# Mutating a minibinder against a Bradyrhizobium serine peptidase

The target is a prolyl oligopeptidase family serine peptidase from an unclassified Bradyrhizobium, possibly a single domain of it: MIGGSQGGLLVGAAITQRPELFNAAIIQVPLSDMLRFTKLGAGASWIAEYGDPTIPEQRTWIEAYSPYQKLVPGKTYPAPLILTSTKDGRVHPAHGRKAAARLAALGQPYFYYENIDGGHSAAANLIEYARQLALEYTYASRRLCLE

The starting design is a 71-residue minibinder: MSEAERIAEAFPGPNSFSVFFSDSDDDDDDYSSEYFFHFYGGSSSDAEEEFEEFVRDFRRFYRIMKRLFRQ

The site has two main parts. The target's strand from Y110 to N115, together with I116, offers backbone hydrogen bonds to the binder's second strand. Beside it, a target helix running from L126 to R142 presents alanines and larger hydrophobic residues, along with the charges of R131 and R142. The binder's second helix lies along this surface, while its first helix reaches toward target R97 and I116.

Each step mutates the template, meaning the best design so far, and is compared with it. All structures and binding changes here are computed predictions, and none has been confirmed by measurement.

1. F36→V changes a residue of the binder's second strand whose ring rests on target Y112 and whose backbone pairs with target E114. Predicted binding is about the same, so the starting design remains the template. Valine keeps the backbone hydrogen bond but no longer reaches Y112, which suggests that strand pairing matters more than the ring in this design.

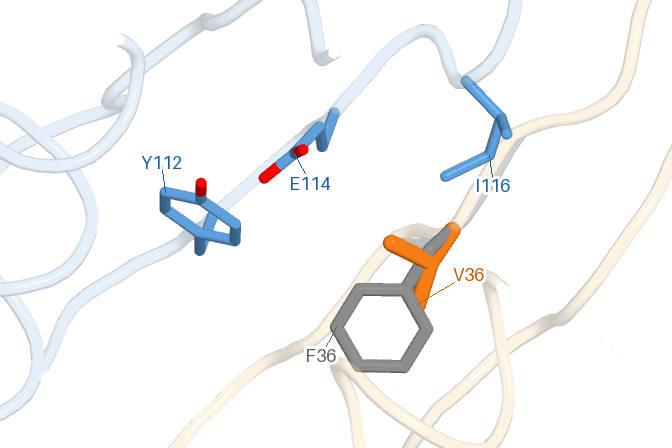
F36→V beside target Y112, E114 and I116, with the old side chain in gray, the new one in orange and target residues in blue. The close-ups each come from a single predicted structure, whose polar contacts are dashed; only those that persist from model to model count as bonds in the text.

2. E34→I sits on the same strand, where the glutamate lies against target I116 and shares a backbone hydrogen bond with it. The predicted effect is neutral, and the mutation is dropped. Isoleucine preserves both interactions, though a few others fade, including that of binder E3 with I116. A more hydrophobic side chain seems to bring no net benefit here.

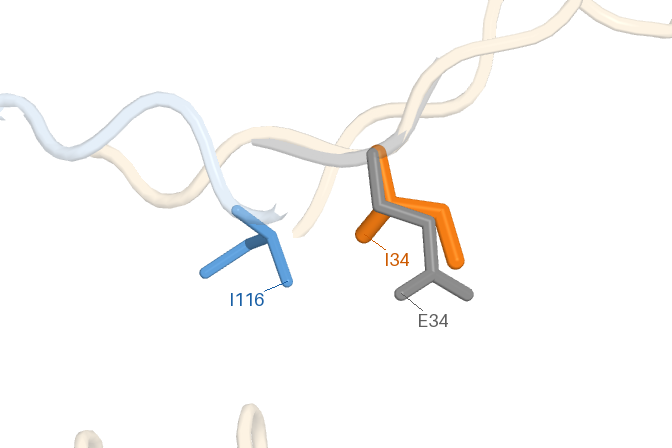
E34→I next to target I116.

3. P12→A replaces a proline that touches target A104 from the loop after the binder's first helix. Predicted binding is stronger, and this design becomes the template. Alanine has no lasting contact with the target. Elsewhere, binder F11 reaches target R97 and binder S33 bonds to target E128, while binder Y31 and H38 lose hydrogen bonds. Removing the proline's backbone constraint may let nearby residues settle more comfortably, but this mixed exchange gives no clear explanation.

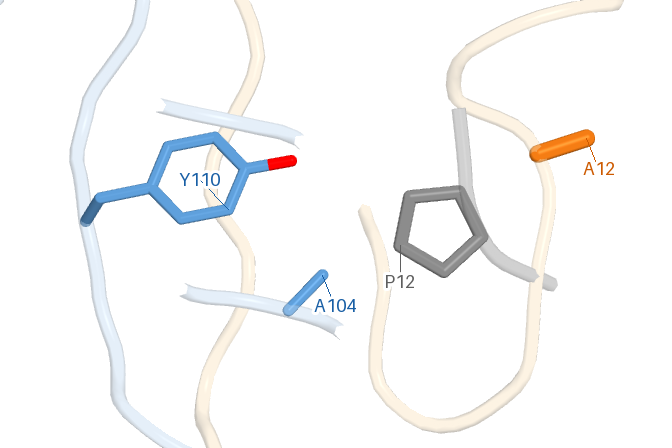
P12→A with target A104 and Y110.

4. S32→D puts a negative charge in the loop just before the binder's second strand, where the serine has no consistent partner on the target. Predicted binding hardly moves, and the template keeps its serine. The aspartate only grazes target I127 and forms no salt bridge, so the new charge probably has little to act on.

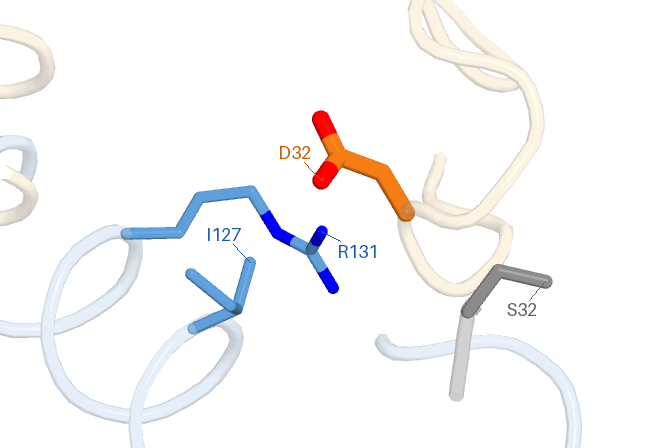
S32→D with target I127 and R131.

5. R70→H alters the binder's tail, where the arginine just brushes target I127. The prediction is essentially unchanged, and the template stands. Histidine makes no steady contact, so the long, positively charged side chain appears to contribute little at this edge of the interface.

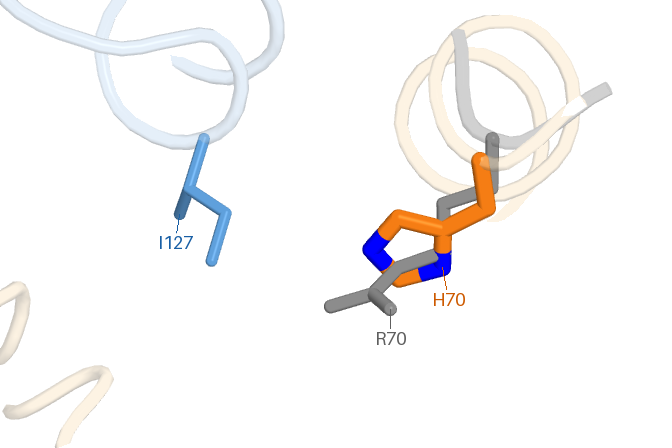
R70→H near target I127.

6. E50→T removes a charge from the binder's second helix, at a position in only faint contact with target F111, R142 and R143. The predicted effect is neutral, so E50 stays. Threonine remains at the fringe of R142. Although the glutamate sits near arginines, it has no steady salt bridge to them, which may be why it is dispensable.

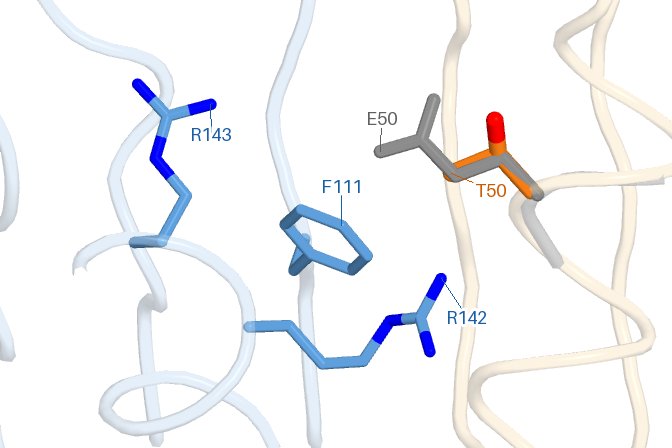
E50→T with target F111, R142 and R143.

7. F11→I + H38→W changes two binder residues that meet the same aromatic patch. F11, on the first helix, touches target R97, Y110 and Y112, while H38, on the second strand, leans on Y110 and pairs its backbone with Y112. Predicted binding is weaker, and neither mutation is kept. Tryptophan holds the histidine's contacts and adds a hydrogen bond to Y110, but isoleucine retains only Y112. The shorter, branched side chain may cover the patch poorly, or the bulky tryptophan may crowd it; this step cannot separate the two.

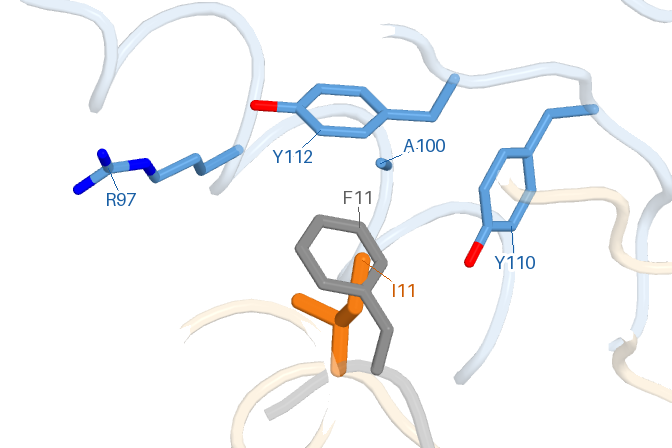
F11→I among target R97, A100, Y110 and Y112.

8. Y31→D swaps an aromatic residue in a binder loop for a small acidic one. In the current template, the tyrosine only skims target N125. There is no appreciable change in predicted binding, and the tyrosine is retained. Aspartate finds no regular partner, so little seems to be either lost or gained.

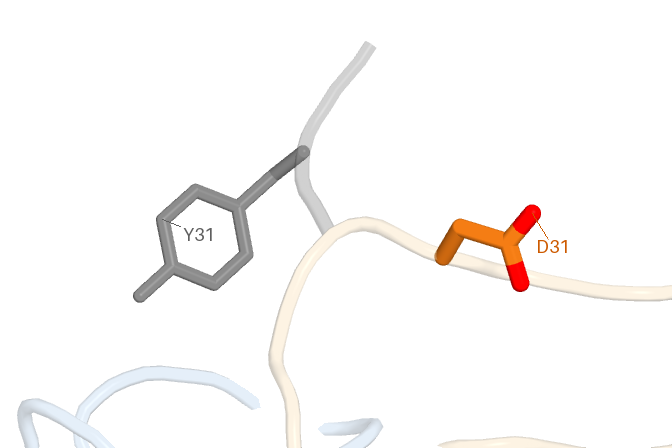
Y31→D, with the old binder overlaid on the new pose and no target residue near enough to draw.

9. I7→Y + H38→L involves the binder's first helix and second strand. I7 lightly touches target T86, R97, E114 and I116, and H38 contacts target Y110 and the backbone of Y112. The predicted effect is negative, leaving the template as it is. Tyrosine hydrogen bonds to R97, but leucine gives up the Y112 pairing and lies against target Y113 and L135. Binder Y35 now pairs with I116, and binder S33 loses its bonds to target E128 and R131. The strand appears to have slipped out of register, a plausible cost that either mutation could have triggered.

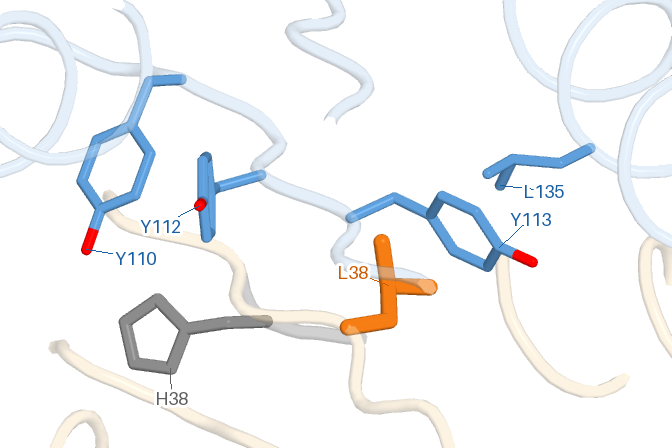
H38→L with target Y110, Y112, Y113 and L135.

10. F11→M exchanges the ring that meets target R97, Y110 and Y112 for a flexible, unbranched side chain. The predicted effect is positive, and M11 joins A12 in the template. Methionine lets go of R97 but stays against both tyrosines. Binder F36 gains contact with target E114 and I116, and binder H38 recovers its hydrogen bond to Y110, although binder S33 and F37 lose some contacts. Methionine may mold itself to the aromatic patch in a way that helps the neighboring strand fit.

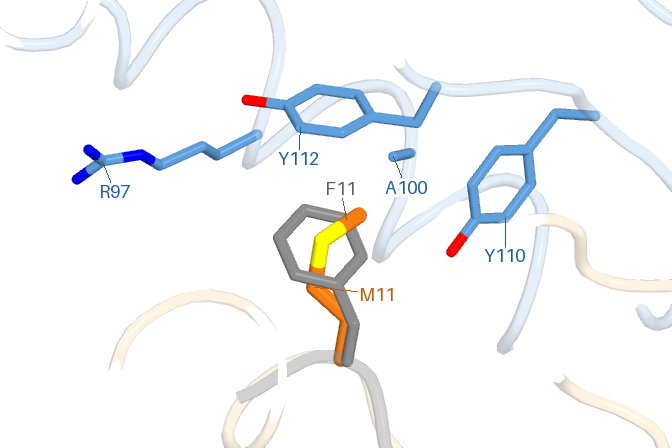
F11→M among target R97, A100, Y110 and Y112.

11. E34→P changes the binder strand residue that rests on target I116 and, in this template, makes backbone hydrogen bonds with both I116 and D117. Binding is predicted to be weaker, so the glutamate stays. Proline keeps the I116 interactions but loses the bond to D117, and the salt bridge from binder D23 to target R131 also disappears. Since isoleucine is tolerated in step 2, the likely problem is proline's backbone, which is constrained and has no amide hydrogen to donate.

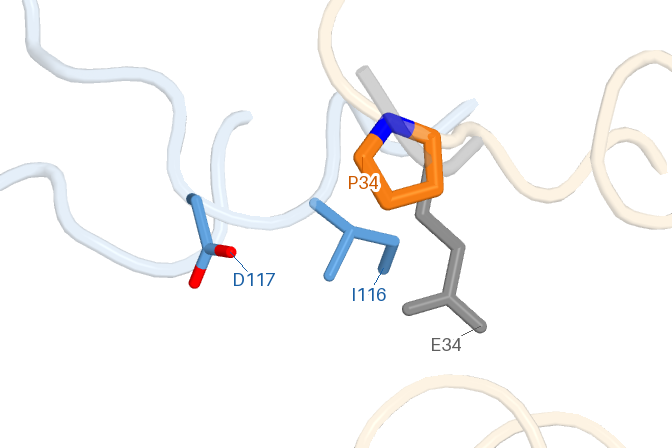
E34→P beside target I116 and D117.

12. I7→D + F39→I replaces two hydrophobic binder residues. I7 now sits against target R97 and E114, and F39, on the second strand, against target Y110 and F111. Predicted binding is far weaker, and the pair is discarded. Isoleucine at 39 holds only F111. The aspartate turns up at a different patch, bonding to target Y68 and touching target A101 and R102, while binder E3 and A4 leave target I116. The first helix seems displaced, perhaps because an acid is unwelcome beside E114, though the loss of the F39 ring may contribute too.

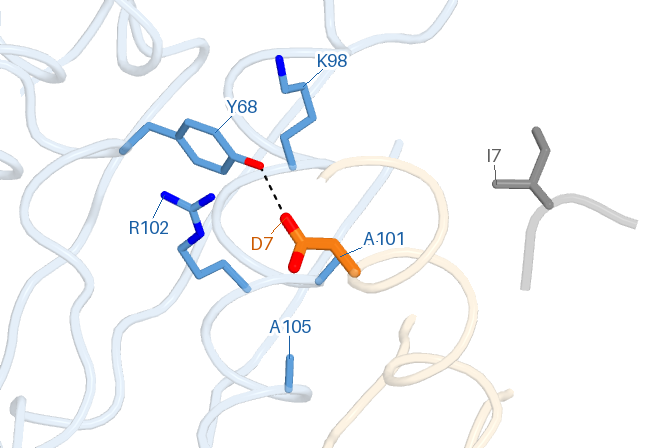
I7→D with target Y68, K98, A101, R102 and A105, the old binder overlaid on the new pose.

13. G41→Q + F69→I combines a binder loop position that just reaches target P109 with one at the end of the second helix, where the ring covers target Y129, A130 and L133. The predicted effect is negative, and the template is unchanged. Glutamine makes only glancing contact with target P109 and F111. Isoleucine keeps A130 and picks up target L126, but loses Y129 and L133. The cost could come from stiffening the glycine loop, from putting a beta-branched residue in a helix, or from both.

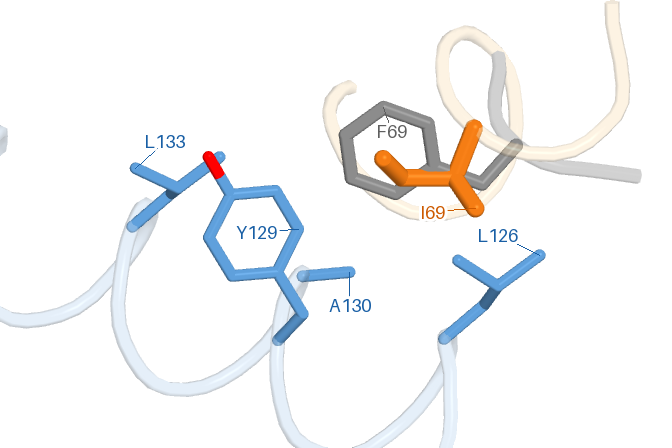
F69→I against target L126, Y129, A130 and L133.

14. Y62→H + F69→L makes two side chains on the binder's second helix smaller. Y62 touches target A130 and R131 and hydrogen bonds to the arginine, while F69 meets target Y129, A130 and L133. Predicted binding is stronger, and both mutations enter the template. Histidine stays against R131 without the hydrogen bond, leucine keeps Y129 and A130, and binder D23 gains contact with target I127. Smaller residues may seat the helix more easily, but the contacts alone do not explain the gain, and neither mutation can be credited separately.

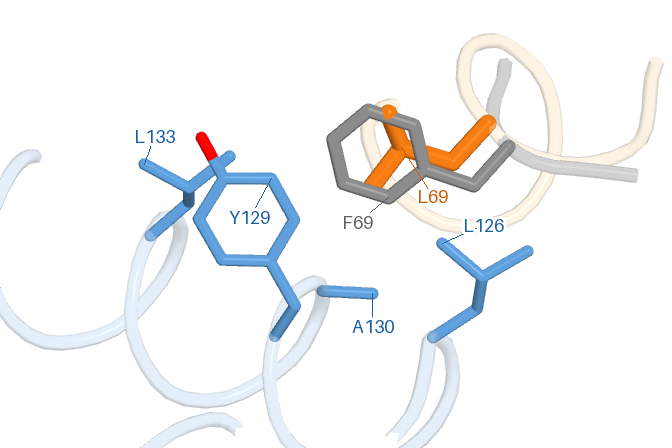
F69→L against target L126, Y129, A130 and L133.

15. G42→P falls in the loop after the binder's second strand, where glycine passes close to target G107 and P109. Predicted binding comes out weaker, so G42 remains. Proline makes firmer contact with P109 and binder H38 gains contact with target Y112, but binder F39 comes away from target Y110. The loop may need glycine's backbone freedom more than it needs extra hydrophobic contact.

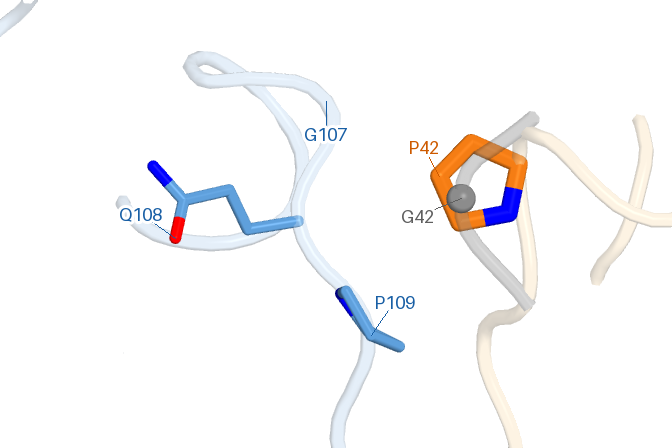
G42→P near target G107, Q108 and P109.

16. F61→N puts a polar side chain on the binder's second helix, where the ring lies over target A134, Y137 and T138. The predicted effect is negative, and the template keeps F61. Asparagine still touches A134 and Y137 and forms a hydrogen bond to T138, while binder D23 loses its salt bridge to target R131. The new bond probably cannot repay the loss of a broad nonpolar surface on this part of the target helix.

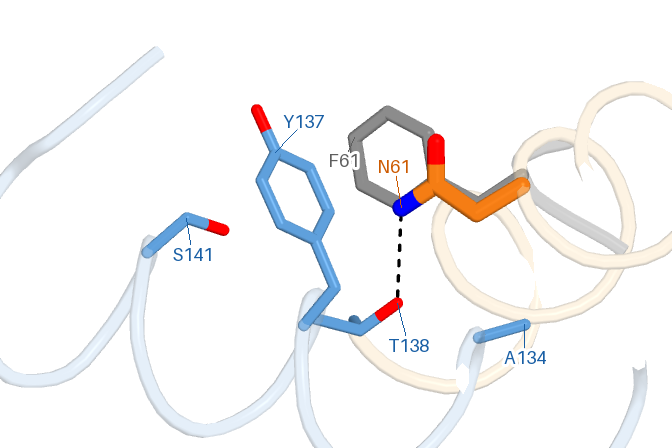
F61→N with target A134, Y137, T138 and S141.

17. F36→V + E53→D shortens two binder side chains. F36 now spans target Y112, E114 and I116, and E53, on the second helix, forms a salt bridge with target R142. Predicted binding is weaker, and both mutations are dropped. Valine keeps only its interactions with E114, while aspartate, one carbon shorter than glutamate, scarcely reaches R142. The neutral result of step 1 points toward the lost salt bridge as the cause, but F36 is more engaged in this template and may now matter more.

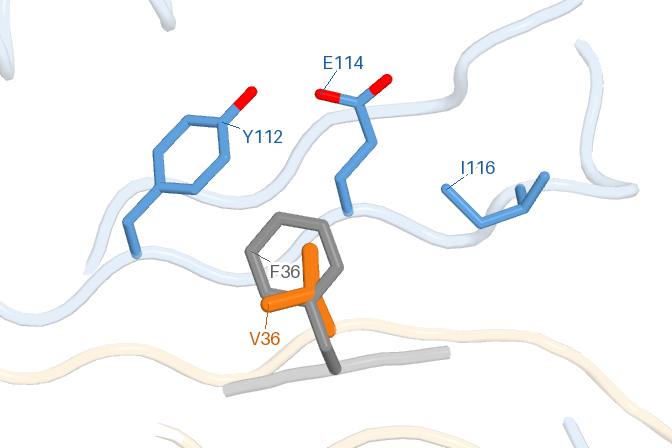
F36→V beside target Y112, E114 and I116.

18. M65→L changes a residue of the binder's second helix that nestles against target A130, L133 and A134. Predicted binding stays level, and the template retains methionine. Leucine holds L133 and A134, while binder H62 takes up the contact with A130. Either hydrophobic side chain seems able to serve here.

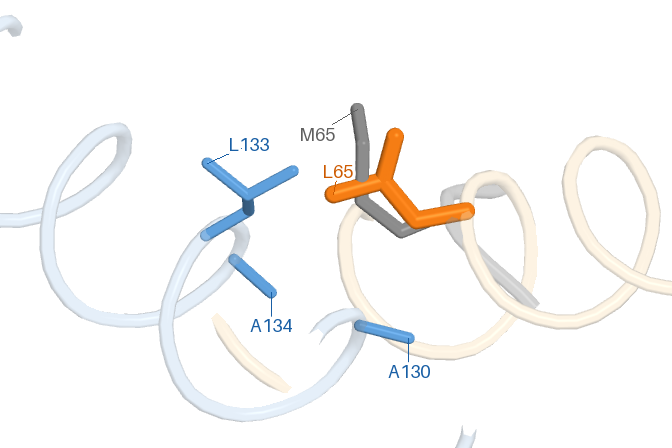
M65→L with target A130, L133 and A134.

The best design overall comes from step 14 and carries P12→A + F11→M + Y62→H + F69→L. Its predicted binding is far stronger than that of the starting design, and its interface is modelled with confidence.

Its sequence is: MSEAERIAEAMAGPNSFSVFFSDSDDDDDDYSSEYFFHFYGGSSSDAEEEFEEFVRDFRRFHRIMKRLLRQ

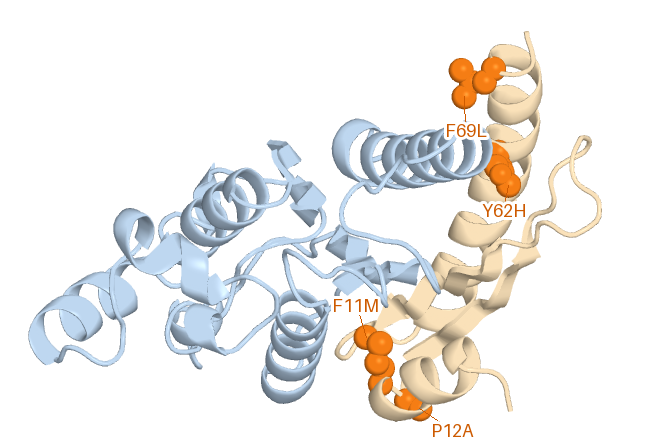
The whole final complex, with the target in pale blue, the binder in pale orange and side chains that differ from the start as orange spheres.

For this target, the predictions favor a binder strand held in register, with binder positions 34, 36, 38 and 40 pairing with the backbone of target I116, E114, Y112 and Y110. Aromatic residues at binder positions 35, 37 and 39 cover the surface around target F111 and Y113. On the binder's first helix, methionine is preferred to phenylalanine at 11, and alanine to proline just after it. The best design also keeps isoleucine at 7 and histidine at 38, though their replacements are only tested in pairs.

Along the target helix, the favored binder presents a hydrophobic face of F54, F58 and F61, with methionine or leucine at 65 and the combination of H62 and L69. Acidic residues flank this face, with binder D23 reaching target R131 and binder E53 and D57 reaching target R142. Binder positions 31, 32, 50 and 70 are indifferent to the mutations tried. The predictions argue against proline at 34 or 42 and a small polar residue at 61. On the less direct evidence of paired mutations, they also discourage an acid at 7, a shorter acid at 53 and changes that shift the strand pairing.